How does an antibody grip a helical surface that carries both acidic and basic side chains, with a few hydrocarbon groups among them? Charged groups are comfortable in water, and a binder has to offer them something at least as good. The target here is a proteobacterial ribosome-associated protein of the HPF/RaiA family, and the binder is an antibody Fv. Every structure and outcome below comes from a prediction model, and no binding was measured.

Target sequence: MQVQTNTDSNIQGRESIAEHVEQVLESTLARFRDRITRVEVHLSDVNAGKGGDDDKKAVMEVRPAGAAPTVVSATAGNLRDAIKGAAAKLVSALEHSLGKQSNHHRGPPAPSDPVADVGDEDVGIDAPR

Starting design: VH: QVQLTESGPGLVAPSQSLSITCTVSGFSLTSYTVHWVRQPPGKGLEWLVVIRRKDKKDYNSALKSRLSISKDNSKSQVFLKMNSLQTDDTAMYYCARQLGLSYWGQGTTLTVSS VL: DIELTQSPATLSVTPGDSVSLSCRASQSISEFNHWYQQKSHESPRLLIKYLDQSDSGIPSRFSGSGSGTDFTLSINSVETEDFGMYFCQQTFNDPLTFGGGTKLEIK

The two are predicted to dock like this:
Amino acid sequence: MQVQTNTDSNIQGRESIAEHVEQVLESTLARFRDRITRVEVHLSDVNAGKGGDDDKKAVMEVRPAGAAPTVVSATAGNLRDAIKGAAAKLVSALEHSLGKQSNHHRGPPAPSDPVADVGDEDVGIDAPR
Amino acid sequence: QVQLTESGPGLVAPSQSLSITCTVSGFSLTSYTVHWVRQPPGKGLEWLVVIRRKDKKDYNSALKSRLSISKDNSKSQVFLKMNSLQTDDTAMYYCARQLGLSYWGQGTTLTVSS
Amino acid sequence: DIELTQSPATLSVTPGDSVSLSCRASQSISEFNHWYQQKSHESPRLLIKYLDQSDSGIPSRFSGSGSGTDFTLSINSVETEDFGMYFCQQTFNDPLTFGGGTKLEIK
């Protein structure tokens, strides 16, 4: 599984942060590794030096084999928590999308939601059961 | 079992070059990042350089002009070179694996003395 | 470069005491803070990674906390094997940097 991490110009130390993101996703997505070849990650500082709460954002996109792309995002007061939150949403979305395929039936294709932080199920791929 | 082992020359004269090898086992250098850290006698830890799993390298800016790092994935070895040694480069040199350095070698002592 | 200032430089305690070691960063490090123990003649040992995550096999009496620029390693009920040096580290910005250390010694 390849992880590509991109940071906004407002975030320094991108190589060490990218290494952390790789560690988190390799652990968190281990059970999906046969279905995922690449995860793209974008990290940003929404408030760019204002110092407010929830000013860090992580966006993650995965394109699992045989499924639509999945995009999730999370915000937090620091990058570690934004990364953790986005990874948790990504796992939940993949469980819905790939769990349905693993259970012998591919439901109607559900497009991934845009990178908006909507705060609901954020699974865009899966209809309610 | 994860293991890192440093080997180096022990004693080197000033102005010479240091070459230290970190030999790793229990993991692949294509999957994990290796860092070099040194510790002068009785002093704190100083991060030197990292070589990442895709060969990207980052250096301590104060030492960058004197450091180079490379690896041989097939031999499970990471190589540190430092030029223009001075007596204040005397230290224990460690290799360690990945961020949150969970695994450290035992270290190898370098003494720079005329 | 991000400077990490550890205080106090030396902390003298009796076994059974609970202590807190301080690490202050020169700028925010977004919880990319780690803590190491080093006993005499040994390699450093990772205790806490990414603010508050214990490394494998670390006793539960060690914990990390903090945010932004201020970080704390807490040791609840110090044991005799805990005496030694403690270093904080940041991995948010390159170059990676360590604090100067706090020596924990028997009173």

Numbering runs sequentially along each chain, rather than by an antibody scheme. Binder residues are marked HC (heavy chain) or LC (light chain), and unmarked residues belong to the target. Each trial is compared with the working design, the best one so far.

What does HC Lys56Gln + LC Thr91Val do? The lysine, in CDR-H2, forms a salt bridge with the target's Glu15, while the threonine, in CDR-L3, only grazes Ser16. The pair underperforms in silico. The glutamine still rests against Glu15 but has no charge to offer it, and LC Asp94 loses its hydrogen bond to Ser16. The missing salt bridge is a plausible cause, though the valine may contribute.

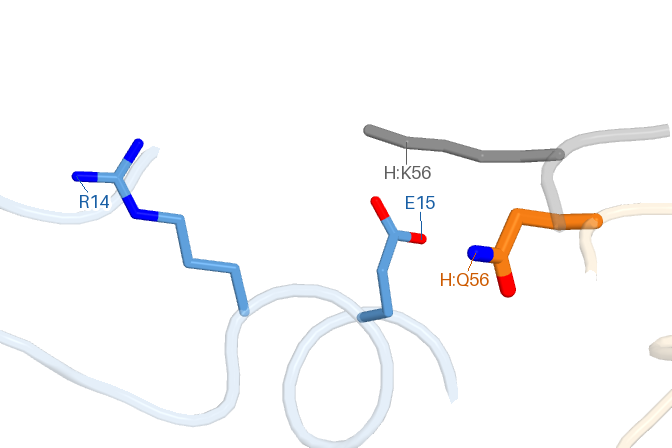
HC Lys56Gln beside the target's Arg14 and Glu15, with the old side chain gray, the new one orange and target residues blue. Each close-up shows one of several predicted models, with close polar atoms joined by dashes; the text goes by what most predictions agree on, which may be fewer bonds.

How does HC Arg52Phe + LC Thr91Ser + LC Phe92Tyr fare? The arginine lies against Glu15 and pairs with Glu19, the threonine brushes Ser16, and the phenylalanine packs against Ile17 and Leu79. The result is a large predicted loss. The model cannot place this variant with confidence, so there are no new contacts to read and no way to divide the blame.

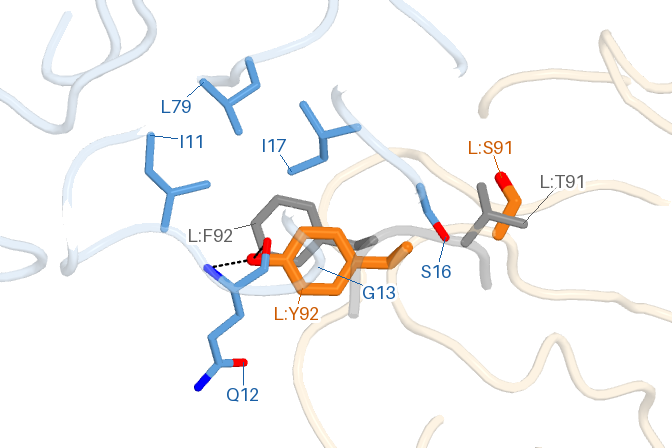
LC Phe92Tyr and LC Thr91Ser, with target residues including Ser16, Ile17 and Leu79.

What happens with HC Ser31Arg, at a CDR-H1 position that has no steady target contact? The predicted effect is negative. The arginine forms salt bridges with Glu26 and Asp120, but it also comes close to the like-charged Arg33. The binder shifts, and LC Phe32 and LC Phe92 both leave Leu79. The new ion pairs apparently fail to repay the repulsion and lost packing.

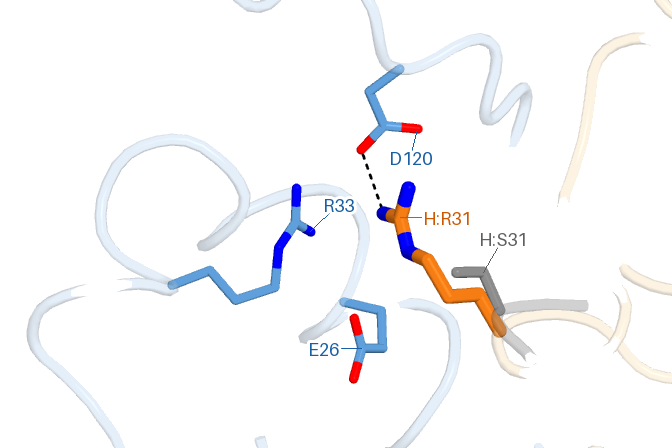
HC Ser31Arg with the target's Glu26, Arg33 and Asp120, in superimposed models.

What follows from HC Leu99His? This CDR-H3 leucine packs against Ser16 and Glu19. By the model, the variant is far less likely to bind, and no reliable pose emerges. A rigid, polar ring may fit poorly where an aliphatic side chain meets the helix.

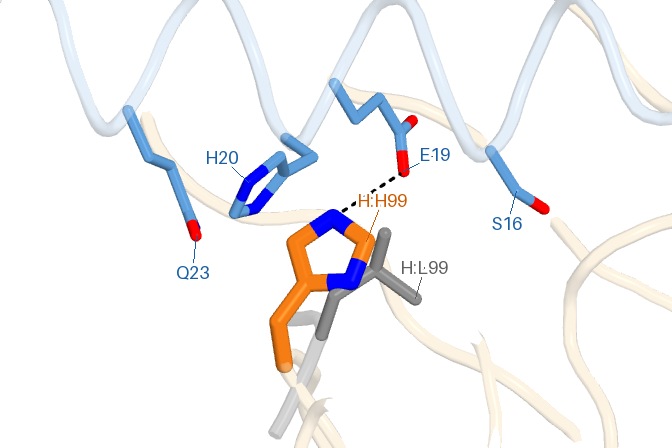
HC Leu99His with the target's Ser16, Glu19, His20 and Gln23.

And LC Glu31Ala? The glutamate, in CDR-L1, hydrogen-bonds to Asn78 and packs against both Asn78 and Arg80. The replacement is predicted to destabilize the complex greatly, leaving the binder's placement uncertain. Alanine cannot make that hydrogen bond, and in this design there may be nothing to compensate.

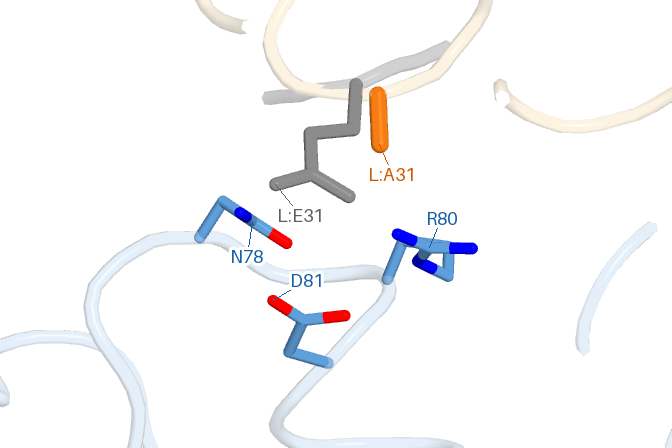
LC Glu31Ala with the target's Asn78, Arg80 and Asp81.

What about LC Ser30Arg, one position along, where the serine rests against Asn78? It underperforms badly in silico, with no dependable pose. The likely difficulty is a long, positive side chain in the neighborhood of the target's own Lys56 and Arg80.

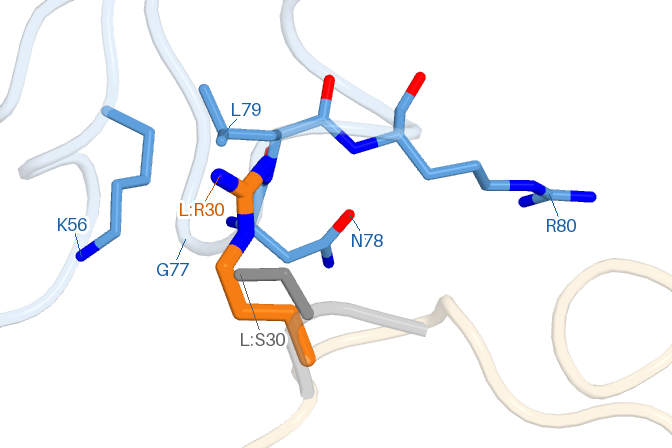
LC Ser30Arg with the target's Lys56, Asn78, Leu79 and Arg80, in superimposed models.

How does LC Glu31Gly + LC Phe32Tyr turn out? The glutamate contacts Asn78 and Arg80, and the phenylalanine sits against Ile17, His20, Leu79 and Arg80. This is a predicted gain, and the pair enters the working design. The tyrosine keeps all of the ring's packing and hydrogen-bonds to His20, which LC Tyr50 stops doing. The glycine hardly reaches the target, but LC Ser30 gains a backbone-to-backbone hydrogen bond with Arg80. The loop may be settling into a better fit, although neither replacement can be credited alone.

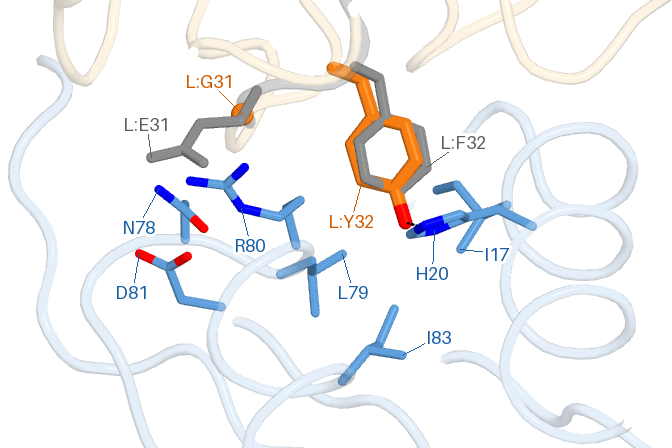
LC Phe32Tyr and LC Glu31Gly, with target residues including Ile17, His20, Asn78, Leu79 and Arg80.

What comes of HC Leu99Pro + LC Asn93Asp? The leucine now packs against Gln23, while the asparagine, in CDR-L3, touches Gln12 and hydrogen-bonds to the backbone of Gly13. The predicted effect is about neutral, and the working design stays as it is. The aspartate keeps both contacts, and the proline meets Val123 in the target's tail. Unlike histidine, proline is compact and nonpolar, which may be why it is tolerated.

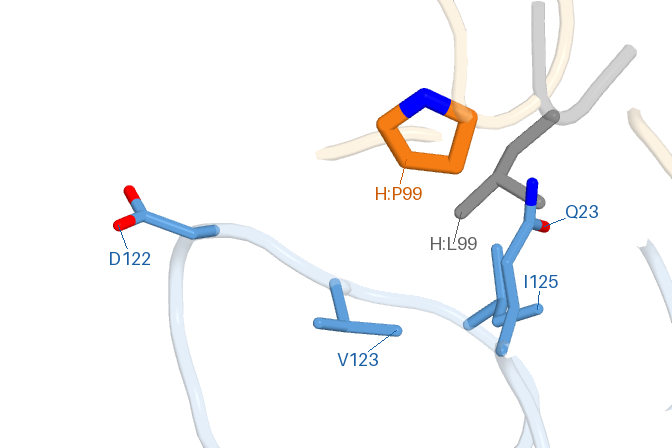
HC Leu99Pro with the target's Gln23, Asp122, Val123 and Ile125.

What is the effect of HC Arg53Ile + LC Gly31Asp + LC Tyr50Phe? The arginine bridges to Glu22 and Glu26, and the glycine skims Asn78 and Arg80. The tyrosine, in CDR-L2, packs against His20 and bonds to Arg80 through its backbone. The model makes this variant much less likely to bind. The pose moves, and the isoleucine scarcely reaches Glu22. The aspartate bonds to Asn78 and pairs with Arg80 but lies near the like-charged Asp81, while the phenylalanine keeps the tyrosine's contacts. Losing two salt bridges is a likely cost, perhaps compounded by that repulsion.

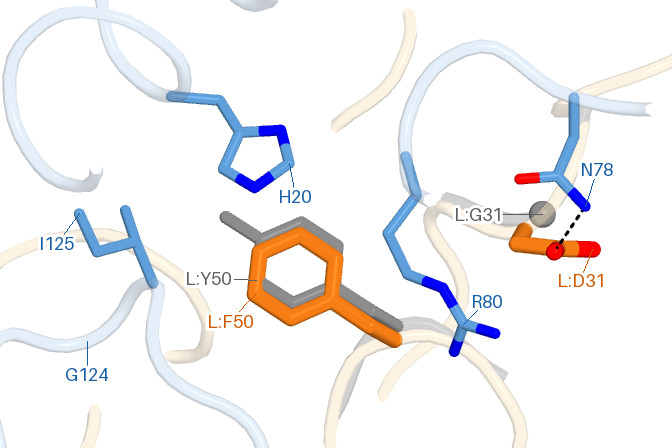
LC Tyr50Phe and LC Gly31Asp with the target's His20, Asn78 and Arg80, in superimposed models.

Where does LC Tyr32Leu + LC Leu51Phe lead? The tyrosine contacts Ile17, His20, Leu79 and Arg80, with a hydrogen bond to His20, and the CDR-L2 leucine leans on Arg80. The outcome is a predicted loss. LC Leu32 reaches only His20, whereas LC Phe51 still packs against Arg80. LC Tyr50 recovers its bond to His20, but that probably cannot make up for the aromatic ring's broad coverage.

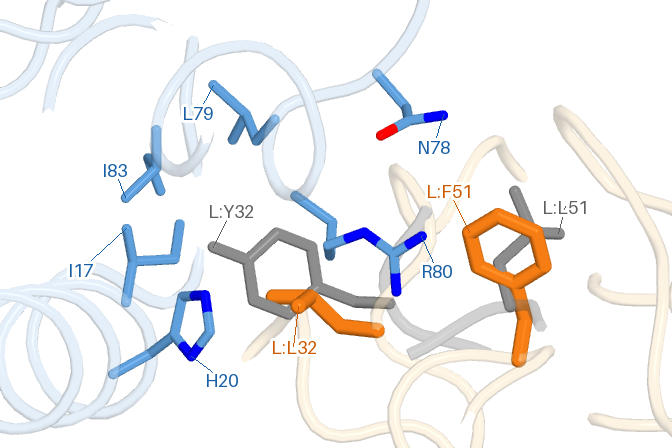
LC Tyr32Leu and LC Leu51Phe, with target residues including Ile17, His20, Leu79 and Arg80.

What does LC Gln53Glu change, at a CDR-L2 position in only faint contact with Arg80? It is predicted to stabilize the complex and is carried forward. The glutamate forms salt bridges with both Arg80 and Lys84. Since it is the only replacement and the shape hardly changes, the benefit most likely comes from placing a negative charge beside two positive ones.

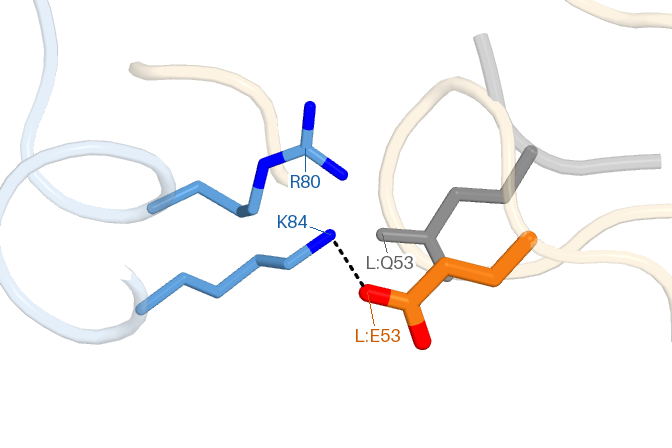
LC Gln53Glu with the target's Arg80 and Lys84.

How does the model judge HC Thr33Ser + LC Ser30Asp + LC Gly31Ala? The threonine, in CDR-H1, packs against Glu19 and hydrogen-bonds to it. The serine bonds to the backbone of Leu79 and Arg80, and the glycine makes little contact. The trio outperforms in silico and joins the working design. HC Ser33 keeps the bond to Glu19, and LC Ala31 packs against Arg80. LC Asp30 packs against Asn78 and Leu79 and bonds to the backbone of Leu79 and Arg80. A short carboxylate is well suited to backbone NH groups near the start of a helix, though its share of the gain is not isolated. Alanine at LC 31 was costly in the starting design, so its value seems to depend on its neighbors.

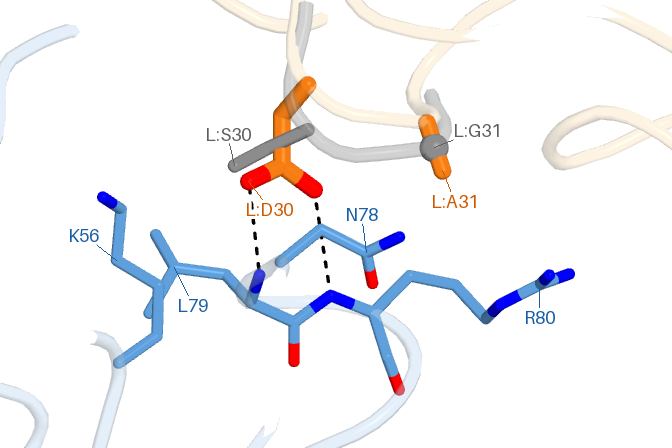
LC Ser30Asp and LC Gly31Ala with the target's Lys56, Asn78, Leu79 and Arg80.

What results from HC Arg52Tyr + HC Gln98Asn + LC Ile29Val? The arginine touches Glu15, hydrogen-bonds to Ser16 and pairs with Glu19. The CDR-H3 glutamine rests against Gln23, and the isoleucine has no lasting contact. There is no clear predicted gain or loss, so none is kept. The tyrosine packs against Glu15 and Ser16, the asparagine hydrogen-bonds to Glu19, and the valine stays clear of the target. The new bond to Glu19 may offset the lost salt bridge.

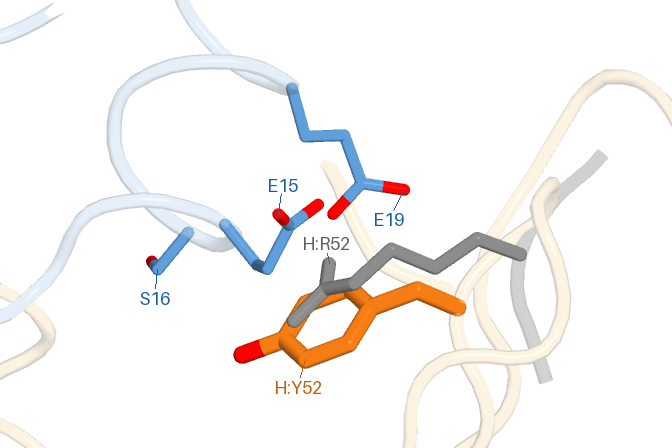
HC Arg52Tyr with the target's Glu15, Ser16 and Glu19.

What does LC Tyr50Phe do by itself? The tyrosine now packs against His20 and Gln23, hydrogen-bonds to Gln23, and bonds to Arg80 through its backbone. By the model, the variant is about as likely to bind, and the tyrosine stays. The phenylalanine loses Gln23 but retains His20 and the backbone bond. The hydroxyl therefore seems dispensable, which suggests that the other replacements drove the loss when this one was tried in combination.

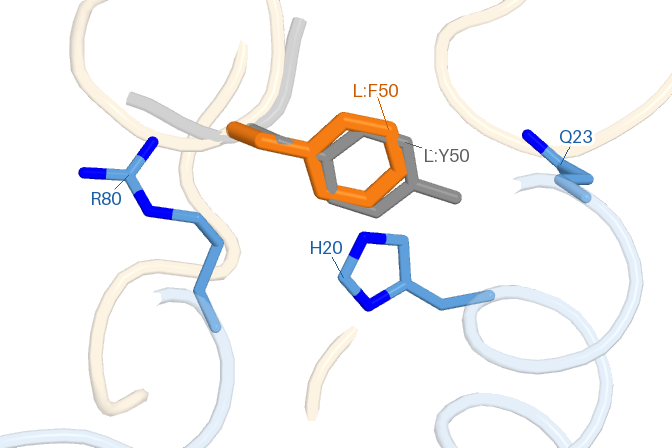
LC Tyr50Phe with the target's His20, Gln23 and Arg80.

The best design overall differs from the start by HC Thr33Ser + LC Ser30Asp + LC Glu31Ala + LC Phe32Tyr + LC Gln53Glu. It far outperforms the starting design in silico, and its interface is predicted with confidence.

Final design: VH: QVQLTESGPGLVAPSQSLSITCTVSGFSLTSYSVHWVRQPPGKGLEWLVVIRRKDKKDYNSALKSRLSISKDNSKSQVFLKMNSLQTDDTAMYYCARQLGLSYWGQGTTLTVSS VL: DIELTQSPATLSVTPGDSVSLSCRASQSIDAYNHWYQQKSHESPRLLIKYLDESDSGIPSRFSGSGSGTDFTLSINSVETEDFGMYFCQQTFNDPLTFGGGTKLEIK

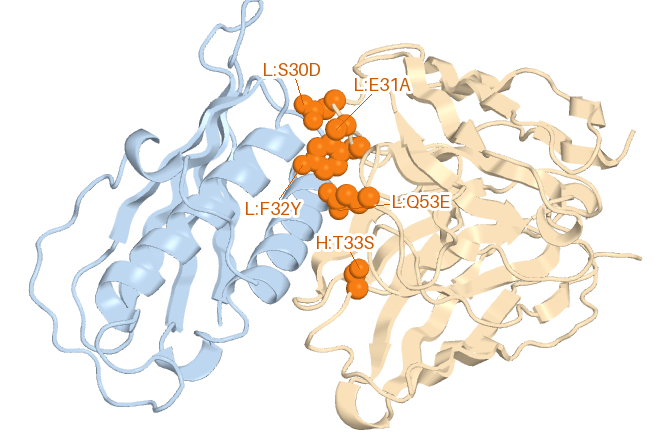
The whole final complex, with the target pale blue, the binder pale orange and the side chains that differ from the start as orange spheres.

The predictions favor a binder that answers each charged patch with the opposite charge. On the acidic side, HC Lys56 meets Glu15 and HC Arg53 meets Glu22 and Glu26. Glu19 takes polar partners, here HC Ser33 and HC Arg52, though the arginine can be exchanged when other changes accompany it. On the basic side, LC Asp52 and LC Glu53 pair with Arg80, and the latter also reaches Lys84.

Between these patches, the model favors aromatic rings: LC Tyr32 over Ile17, His20 and Arg80, LC Phe92 against Ile17, and tyrosine or phenylalanine at LC 50 against His20. It also favors a nonpolar residue at HC 99, and a short hydrogen-bond acceptor at LC 30 for the backbone of Leu79 and Arg80. A small residue at LC 31 does well when LC Tyr32 is beside it.

The predictions argue against arginine at LC 30 or HC 31, histidine at HC 99, and combinations that remove the ring at LC 32 or the charge at HC 53 or HC 56. Before adding a salt bridge, check whether it also brings a like charge close or displaces existing packing.